The target, a protein from Leeuwenhoekiella annotated as serine hydroxymethyltransferase, poses a problem of mixed chemistry. One part of its site offers nonpolar side chains and loop backbone, while another is a helix rich in charged and polar residues. A binder spanning both has to cover the greasy surface while compensating the polar groups for any water it displaces.

Target sequence: MQKKALIQELRLRLNAKLNQLQETKANLIESRDSDTKSSAGDKYETGVEMIQQELERTQGQIDQVERQKDFLNRISMTPNTIIGEGSLVITDKAKYLIGIPYGELKLETGNVYCISSASPIGELLTGAQKDDVISFREQKFTVTEIH

Starting minibinder, 94 residues: SELEKEYLQAAYFFGLPELELVIFGLAFFVQFEKDPEKRKEYAEILLKLFQEALENFKDKDYIKLIELIEEYVKNPSEKKIKKVMKEFEKVRKR

Predicted starting complex, target first:
Amino acid sequence: MQKKALIQELRLRLNAKLNQLQETKANLIESRDSDTKSSAGDKYETGVEMIQQELERTQGQIDQVERQKDFLNRISMTPNTIIGEGSLVITDKAKYLIGIPYGELKLETGNVYCISSASPIGELLTGAQKDDVISFREQKFTVTEIH
Amino acid sequence: SELEKEYLQAAYFFGLPELELVIFGLAFFVQFEKDPEKRKEYAEILLKLFQEALENFKDKDYIKLIELIEEYVKNPSEKKIKKVMKEFEKVRKR
Repeated sequence: MQKKALIQELRLRLNAKLNQLQETKANLIESRDSDTKSSAGDKYETGVEMIQQELERTQGQIDQVERQKDFLNRISMTPNTIIGEGSLVITDKAKYLIGIPYGELKLETGNVYCISSASPIGELLTGAQKDDVISFREQKFTVTEIH
Repeated sequence: SELEKEYLQAAYFFGLPELELVIFGLAFFVQFEKDPEKRKEYAEILLKLFQEALENFKDKDYIKLIELIEEYVKNPSEKKIKKVMKEFEKVRKR
């Protein structure tokens, strides 16, 4: 049941993040429109470029969150024997959810690292099985459970 | 520092597209931070993130940028930060 509760908590956090990002985008658009109004000699091209860079980054974050939400809707609750996309991996050192590059999810029951399968740790874990020993940055940890 | 640890986790947990969003956000702080001590701190973290990204993903487009950031951190100046930001923009738009 940890995996189902974890996915529900992630969905709530992703929805909240999306709302915040959409508000940030709206505020940046308003700021850009205000800054592009000019009179002779008052143009601040650096300010407009700054806002445009932040708009592009914010849109990238929105797209990322939307993809993560779509993944969560498709994640399987079927038990796994081999680590892959959607696996909840328990090790002697930490817990990992593979496929959602959310980062550290702090829970009262313990922290879970939500990571991309393409990340350095995600690539090492993908394809591993229970009792496999994983080495990363001269540290070793053992896969104890896969869900 | 605690800030440095939070940024470096992205290098271990994210794929390159997600990591680049983090890197670009930190580069924004380097570009627009007015306090020179905070700006140097952000630049040192940015350097470590690019070094980790190069090691983990072998993206050779980062090599020149790493060299420029190293020069900035070693002896900061407005001329050097302009070179860093110019090269960063080139990498961002690739």

All structures and binding effects described here come from computational prediction, not from laboratory experiments.

At the start, binder Tyr12, Phe13 and Phe14, at the end of helix 1 and just beyond, rest against the target's strands and loops. Binder helix 2 runs along the target helix from Met50 to Gln64, and binder helix 3 meets target Pro120 and Arg137. Each variant is made from the best design so far and compared with it.

## Variant 1: Q9W

Binder Gln9, in helix 1, only grazes target Glu104. With Q9W introduced, predicted affinity falls sharply, and the mutation is dropped. No reliable binding pose emerges, so it is only an inference that the rigid indole is too bulky here.

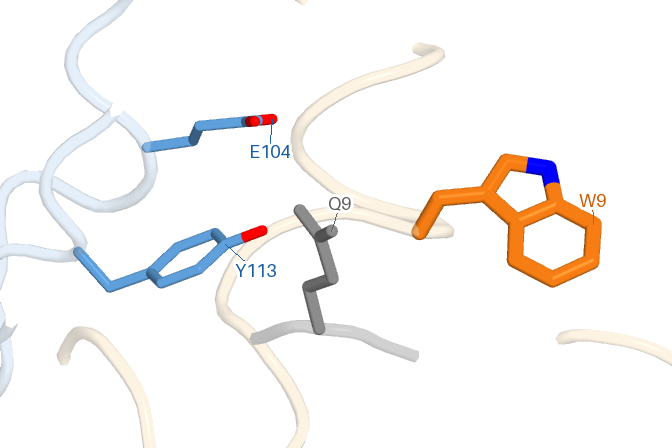
Q9W laid onto the earlier pose near target Glu104 and Tyr113, with the old side chain gray, the new one orange and target residues blue. Each close-up shows one of several predicted models, with close polar atoms joined by dashes; some don't hold up in repeat predictions, and the text doesn't count them.

## Variant 2: L21S

Binder Leu21, in helix 2, lies against target Gly60 and Gln61. L21S is predicted to make the binder bind better, and it is carried forward.

Ser21 hydrogen-bonds to target Gln64, which loses its contact with binder Glu18. Elsewhere, binder Tyr12 gains a backbone hydrogen bond with target Ile121, binder Phe24 meets target Glu56, and binder Lys82 pairs with target Glu49. The benefit may owe as much to this resettling as to the hydroxyl.

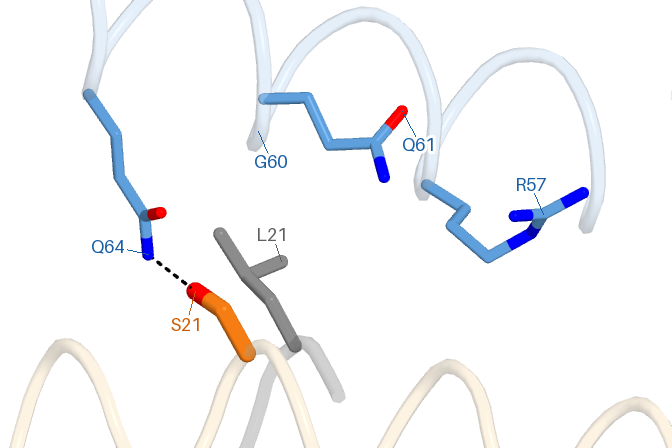
L21S beside target Arg57, Gly60, Gln61 and Gln64.

## Variant 3: F32Q, K82T, E89D

In binder helix 2, Phe32 covers target Glu49, Met50 and Gln53. In helix 5, Lys82 forms a salt bridge with target Glu49, and Glu89 sits near the like-charged target Glu56. The predicted outcome for F32Q, K82T and E89D, against the best design so far, is a large loss.

Gln32 merely brushes Met50, and Thr82 makes no lasting contact, although Asp89 hydrogen-bonds to Gln53. Binder Tyr12 and Phe13 also lose some backbone bonding. Giving up both aromatic cover and a charge pair probably outweighs the new contacts.

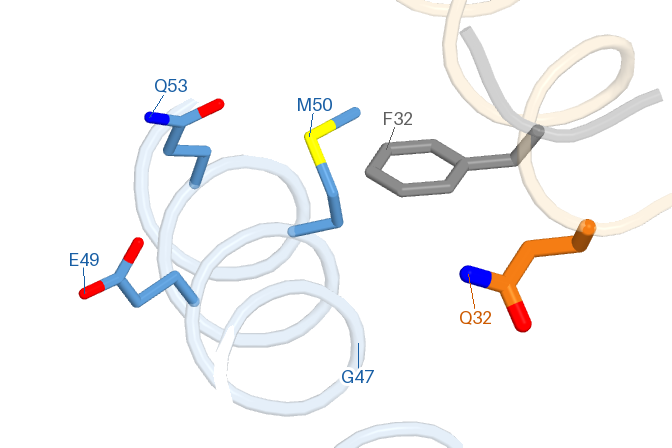
F32Q beside target Glu49, Met50 and Gln53.

## Variant 4: F13Y, F32I, N56R

Binder Phe13 nestles among target Tyr113, Ile115 and Ile121, its backbone bonded to target Ser116 and Ser119. Binder Phe32 covers the Met50 patch, and Asn56, in helix 3, touches target Pro120 and hydrogen-bonds to target Arg137. Together, F13Y, F32I and N56R are a major predicted setback.

The binder cannot be placed with confidence. A hydroxyl among nonpolar groups or an arginine facing another arginine could each be costly, but neither is tested alone.

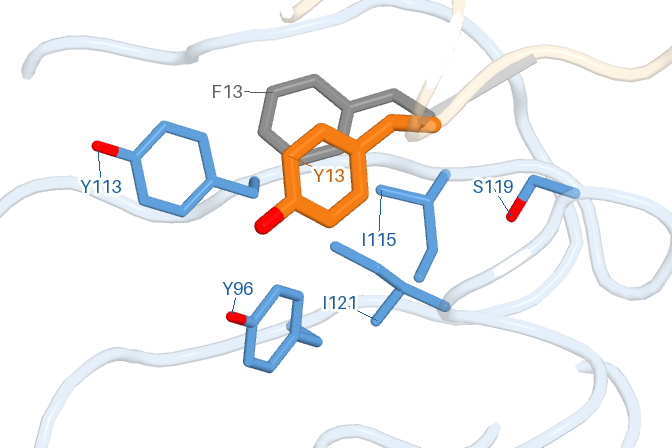
F13Y laid onto the earlier pose among target Tyr96, Tyr113, Ile115, Ser119 and Ile121.

## Variant 5: F32I, F57A, K93H

Binder Phe32 lies over target Met50, Phe57 in helix 3 skims target Ala118 and Pro120, and Lys93 in helix 5 has no consistent partner. With F32I, F57A and K93H introduced, computed affinity drops steeply.

The pose is again uncertain. Removing both aromatic rings may weaken the interface and the binder's own packing.

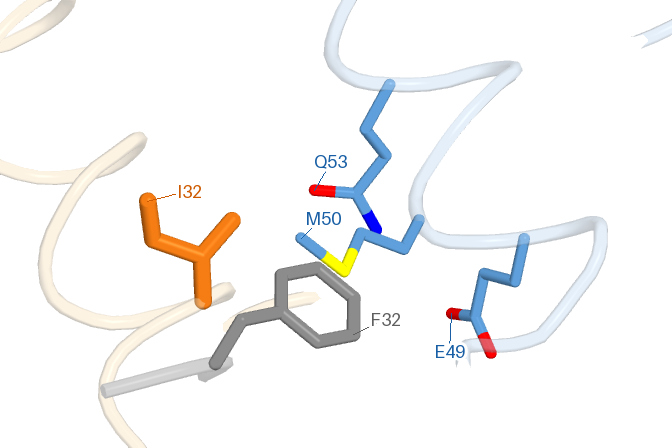
F32I laid onto the earlier pose near target Glu49, Met50 and Gln53.

## Variant 6: F24H, F57S, K93L

Binder Phe24, in helix 2, rests on target Gln53, Glu56 and Arg57, while Phe57 makes only glancing contact and Lys93 none that persists. F24H, F57S and K93L are predicted to make binding far worse.

No dependable complex shows why. Long polar side chains have hydrocarbon stems that a phenyl ring can cover, and histidine may do this poorly, though losing Phe57 could matter as much.

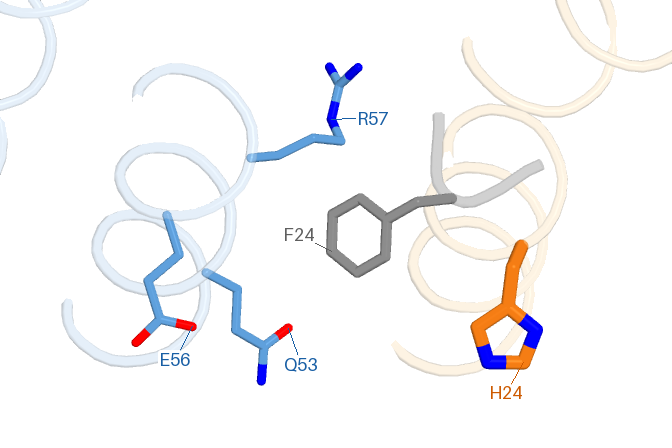
F24H beside target Gln53, Glu56 and Arg57.

## Variant 7: Y12L

The ring of binder Tyr12 contacts target Ile121, Phe136 and Arg137, while its backbone bonds to target Ser119 and Ile121. Relative to the best design so far, the modelled result of Y12L is a heavy loss.

This single mutation leaves no trustworthy pose. In this particular design, the broad ring may be needed to keep the end of helix 1 seated.

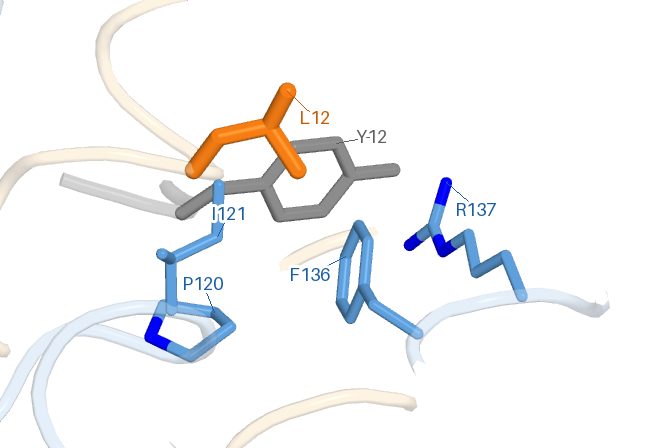
Y12L beside target Pro120, Ile121, Phe136 and Arg137.

## Variant 8: A11F, Y12I, E52P

Binder Ala11 scarcely reaches target Pro120, Tyr12 lies against target Ile121 and Phe136, and Glu52 in helix 3 forms a salt bridge with target Arg137. The prediction for A11F, Y12I and E52P is a severe setback.

The binding geometry is unresolved, and several causes are plausible. Proline removes the charge and can disrupt a helix, isoleucine replaces the ring, and phenylalanine adds bulk next door.

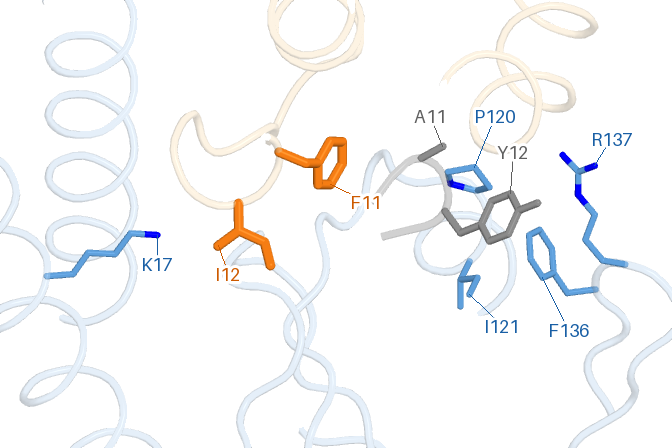
Y12I and A11F laid onto the earlier pose near target Pro120, Ile121, Phe136 and Arg137.

## Variant 9: Y12I, F14K, G25T

Binder Tyr12 contacts the target's Phe136 patch, the loop residue Phe14 sits on target Pro101 and Gly103, and Gly25 in helix 2 just reaches target Arg57. With Y12I, F14K and G25T introduced, expected affinity falls a long way.

There is no convincing pose to inspect. Trading aromatic rings for a branched chain and a charge plausibly spoils the nonpolar fit.

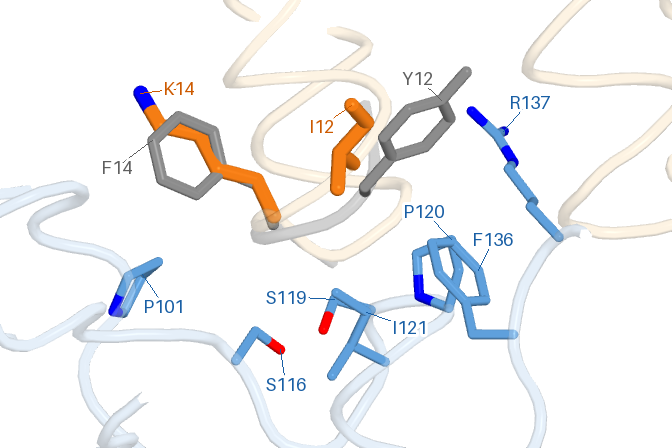
Y12I and F14K near target Pro101, Ser119, Ile121 and Phe136.

## Variant 10: S21L, G25D, E89K

Binder Ser21 hydrogen-bonds to target Gln64, Gly25 offers little to target Arg57, and Glu89 faces the negative charge of target Glu56. S21L, G25D and E89K make the binder bind better in the prediction. All are kept, undoing L21S.

Asp25 forms a salt bridge with Arg57, and Lys89 forms another with Glu56. Leu21 lies against target Gly60 and Gln64, and binder Phe28 gains contact with Arg57. Since serine earlier outperformed leucine, the matched charges are the likelier source of the gain, though their shares cannot be separated.

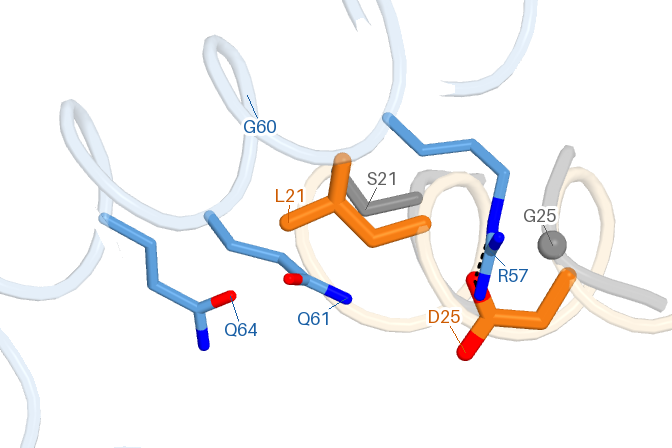
S21L and G25D beside target Arg57, Gly60, Gln61 and Gln64.

## Variant 11: Q9L, E55R, M85A

These binder positions make only faint contacts: Gln9 with target Tyr113, Glu55 in helix 3 with target Arg137, and Met85 in helix 5 with target Gln53. Q9L, E55R and M85A amount to a predicted setback.

Leu9 and Ala85 find no stable partner, and Arg55 only brushes target Pro120. Binder Phe24 loses target Glu56 and Arg57, and binder Asn56 loses Pro120. Peripheral residues may thus help position the more central ones.

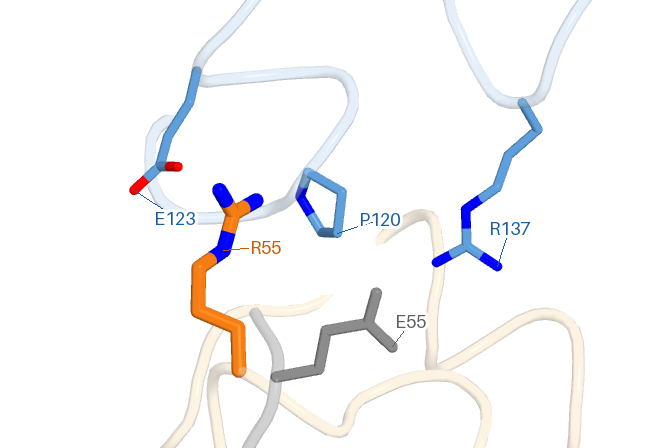
E55R near target Pro120, Glu123 and Arg137.

## Variant 12: Y12F, E55Y, F57Y

Binder Tyr12 leans on target Ile121, Phe136 and Arg137, while Glu55 grazes Arg137 and Phe57 skims target Ala118 and Pro120. Compared with the best design so far, Y12F, E55Y and F57Y give a computed loss.

Phe12 preserves the tyrosine's contacts, and Tyr55 does not engage. Tyr57 settles against Pro120 as binder Asn56 loses it. These modest shifts do not clearly explain the result.

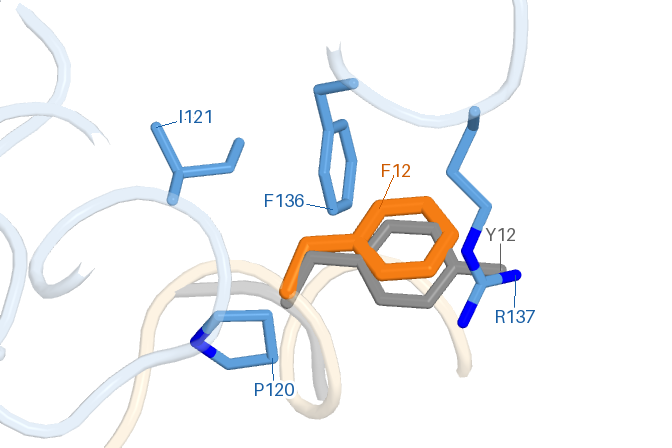
Y12F beside target Pro120, Ile121, Phe136 and Arg137.

## Variant 13: Q9M, F13I, G15S

Binder Gln9 hardly touches target Tyr113, whereas Phe13 contacts it along with target Ile115 and Ile121. In the binder's loop, Gly15 lightly meets target Ser116, Ala118 and Ser119. Q9M, F13I and G15S are a predicted improvement, and all are carried forward.

Met9 now rests on Tyr113. Ile13 fits against target Gly103 and Ile115 with its backbone bonds intact, and Ser15 meets Ala118. Binder Phe14 and Phe57 gain packing with target Tyr102 and Pro120, respectively, while Tyr12 loses target Arg137. The mutations may cooperate, with flexible methionine covering surface that the ring vacates.

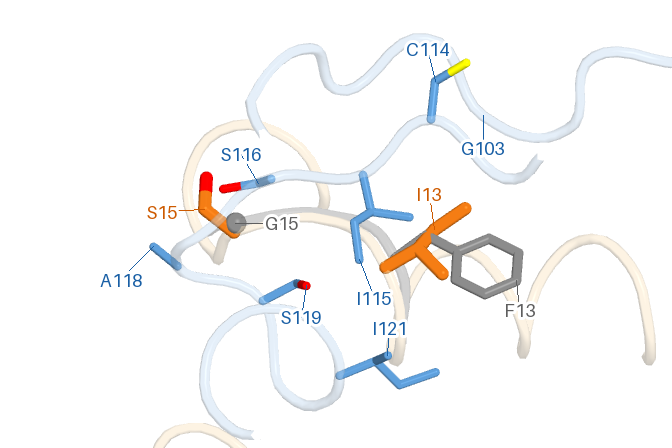
F13I and G15S among target Gly103, Ile115, Ser116, Ala118 and Ser119.

## Variant 14: Y12L, F32Y, I69M

Binder Tyr12 now contacts target Ile121 and Phe136, Phe32 covers target Glu49, Met50 and Gln53, and Ile69 in helix 4 has no regular target contact. With Y12L, F32Y and I69M introduced, predicted affinity holds about steady, and the mutations are not adopted.

Leu12 retains the packing and backbone bonds. Tyr32 keeps only Met50, Met69 stays uninvolved, and binder Lys82 pairs with target Glu49. Y12L was very damaging earlier, so the intervening or accompanying mutations may make the ring dispensable: a mutation's effect depends on its background.

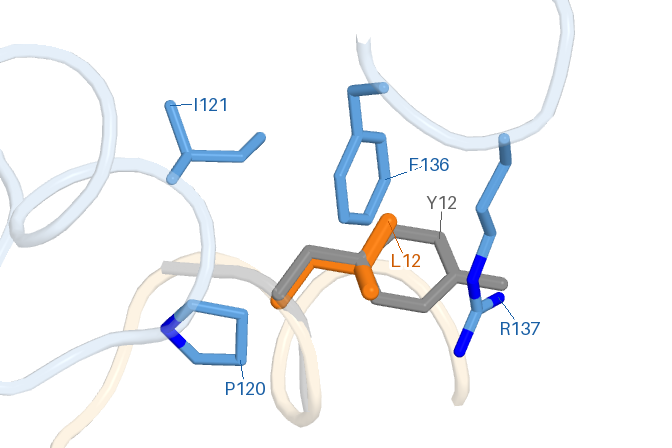
Y12L near target Pro120, Ile121, Phe136 and Arg137.

## Variant 15: D25Y

Binder Asp25 forms a salt bridge with target Arg57 and a hydrogen bond with target Gln61. D25Y is predicted to make the binder bind far worse, and it is discarded.

No well-defined pose remains. Tyrosine removes the negative charge and probably crowds a spot where glycine and aspartate both fit.

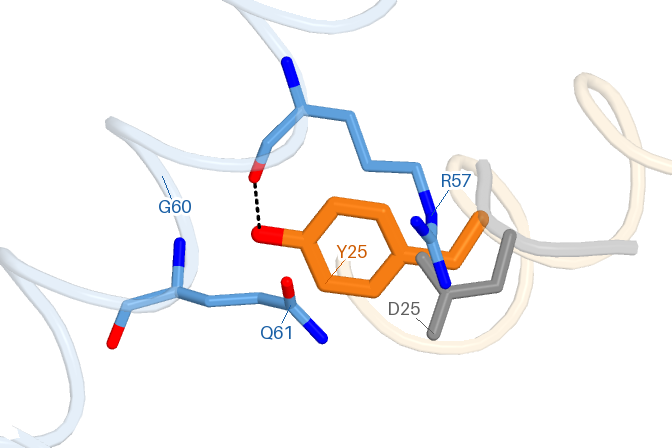
D25Y beside target Arg57, Gly60 and Gln61.

## The resulting design

The best design overall is variant 13, which carries Q9M, F13I, G15S, G25D and E89K. It is predicted to bind far better than the starting design, and its interface is modelled with confidence.

Final sequence: SELEKEYLMAAYIFSLPELELVIFDLAFFVQFEKDPEKRKEYAEILLKLFQEALENFKDKDYIKLIELIEEYVKNPSEKKIKKVMKEFKKVRKR

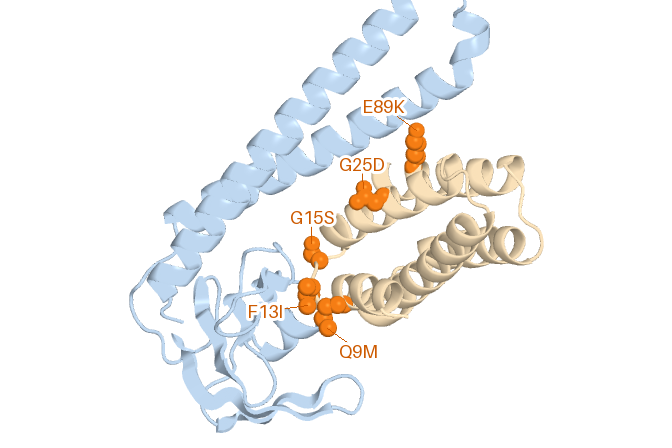
The final complex, with the target pale blue, the binder pale orange and side chains that differ from the start as orange spheres.

## What this target wants

At the target's strands and loops, the predictions favor nonpolar packing around backbone hydrogen bonds, which link binder positions 12 and 13 to target Ser116, Ser119 and Ile121. The preferred binder combination is flexible Met9, hydrophobic Ile13, aromatic Phe14 and small Ser15, with tyrosine the safer choice at 12. Nearby, binder Glu52 and Asn56 supply acidic and polar partners for target Arg137, and binder Phe57 covers target Pro120.

Along the target helix, they favor phenyl rings at binder positions 24, 28 and 32, together with complementary charges: binder Asp25 for target Arg57, and binder Lys89 and Arg92 near target Glu56. Binder position 21 accommodates leucine or serine.

The clearest things to avoid are tryptophan at binder position 9 and tyrosine at 25. The predictions also disfavor combinations that swap interface aromatics for polar residues, put proline in helix 3, or bring arginine near target Arg137, although those changes are never tested alone.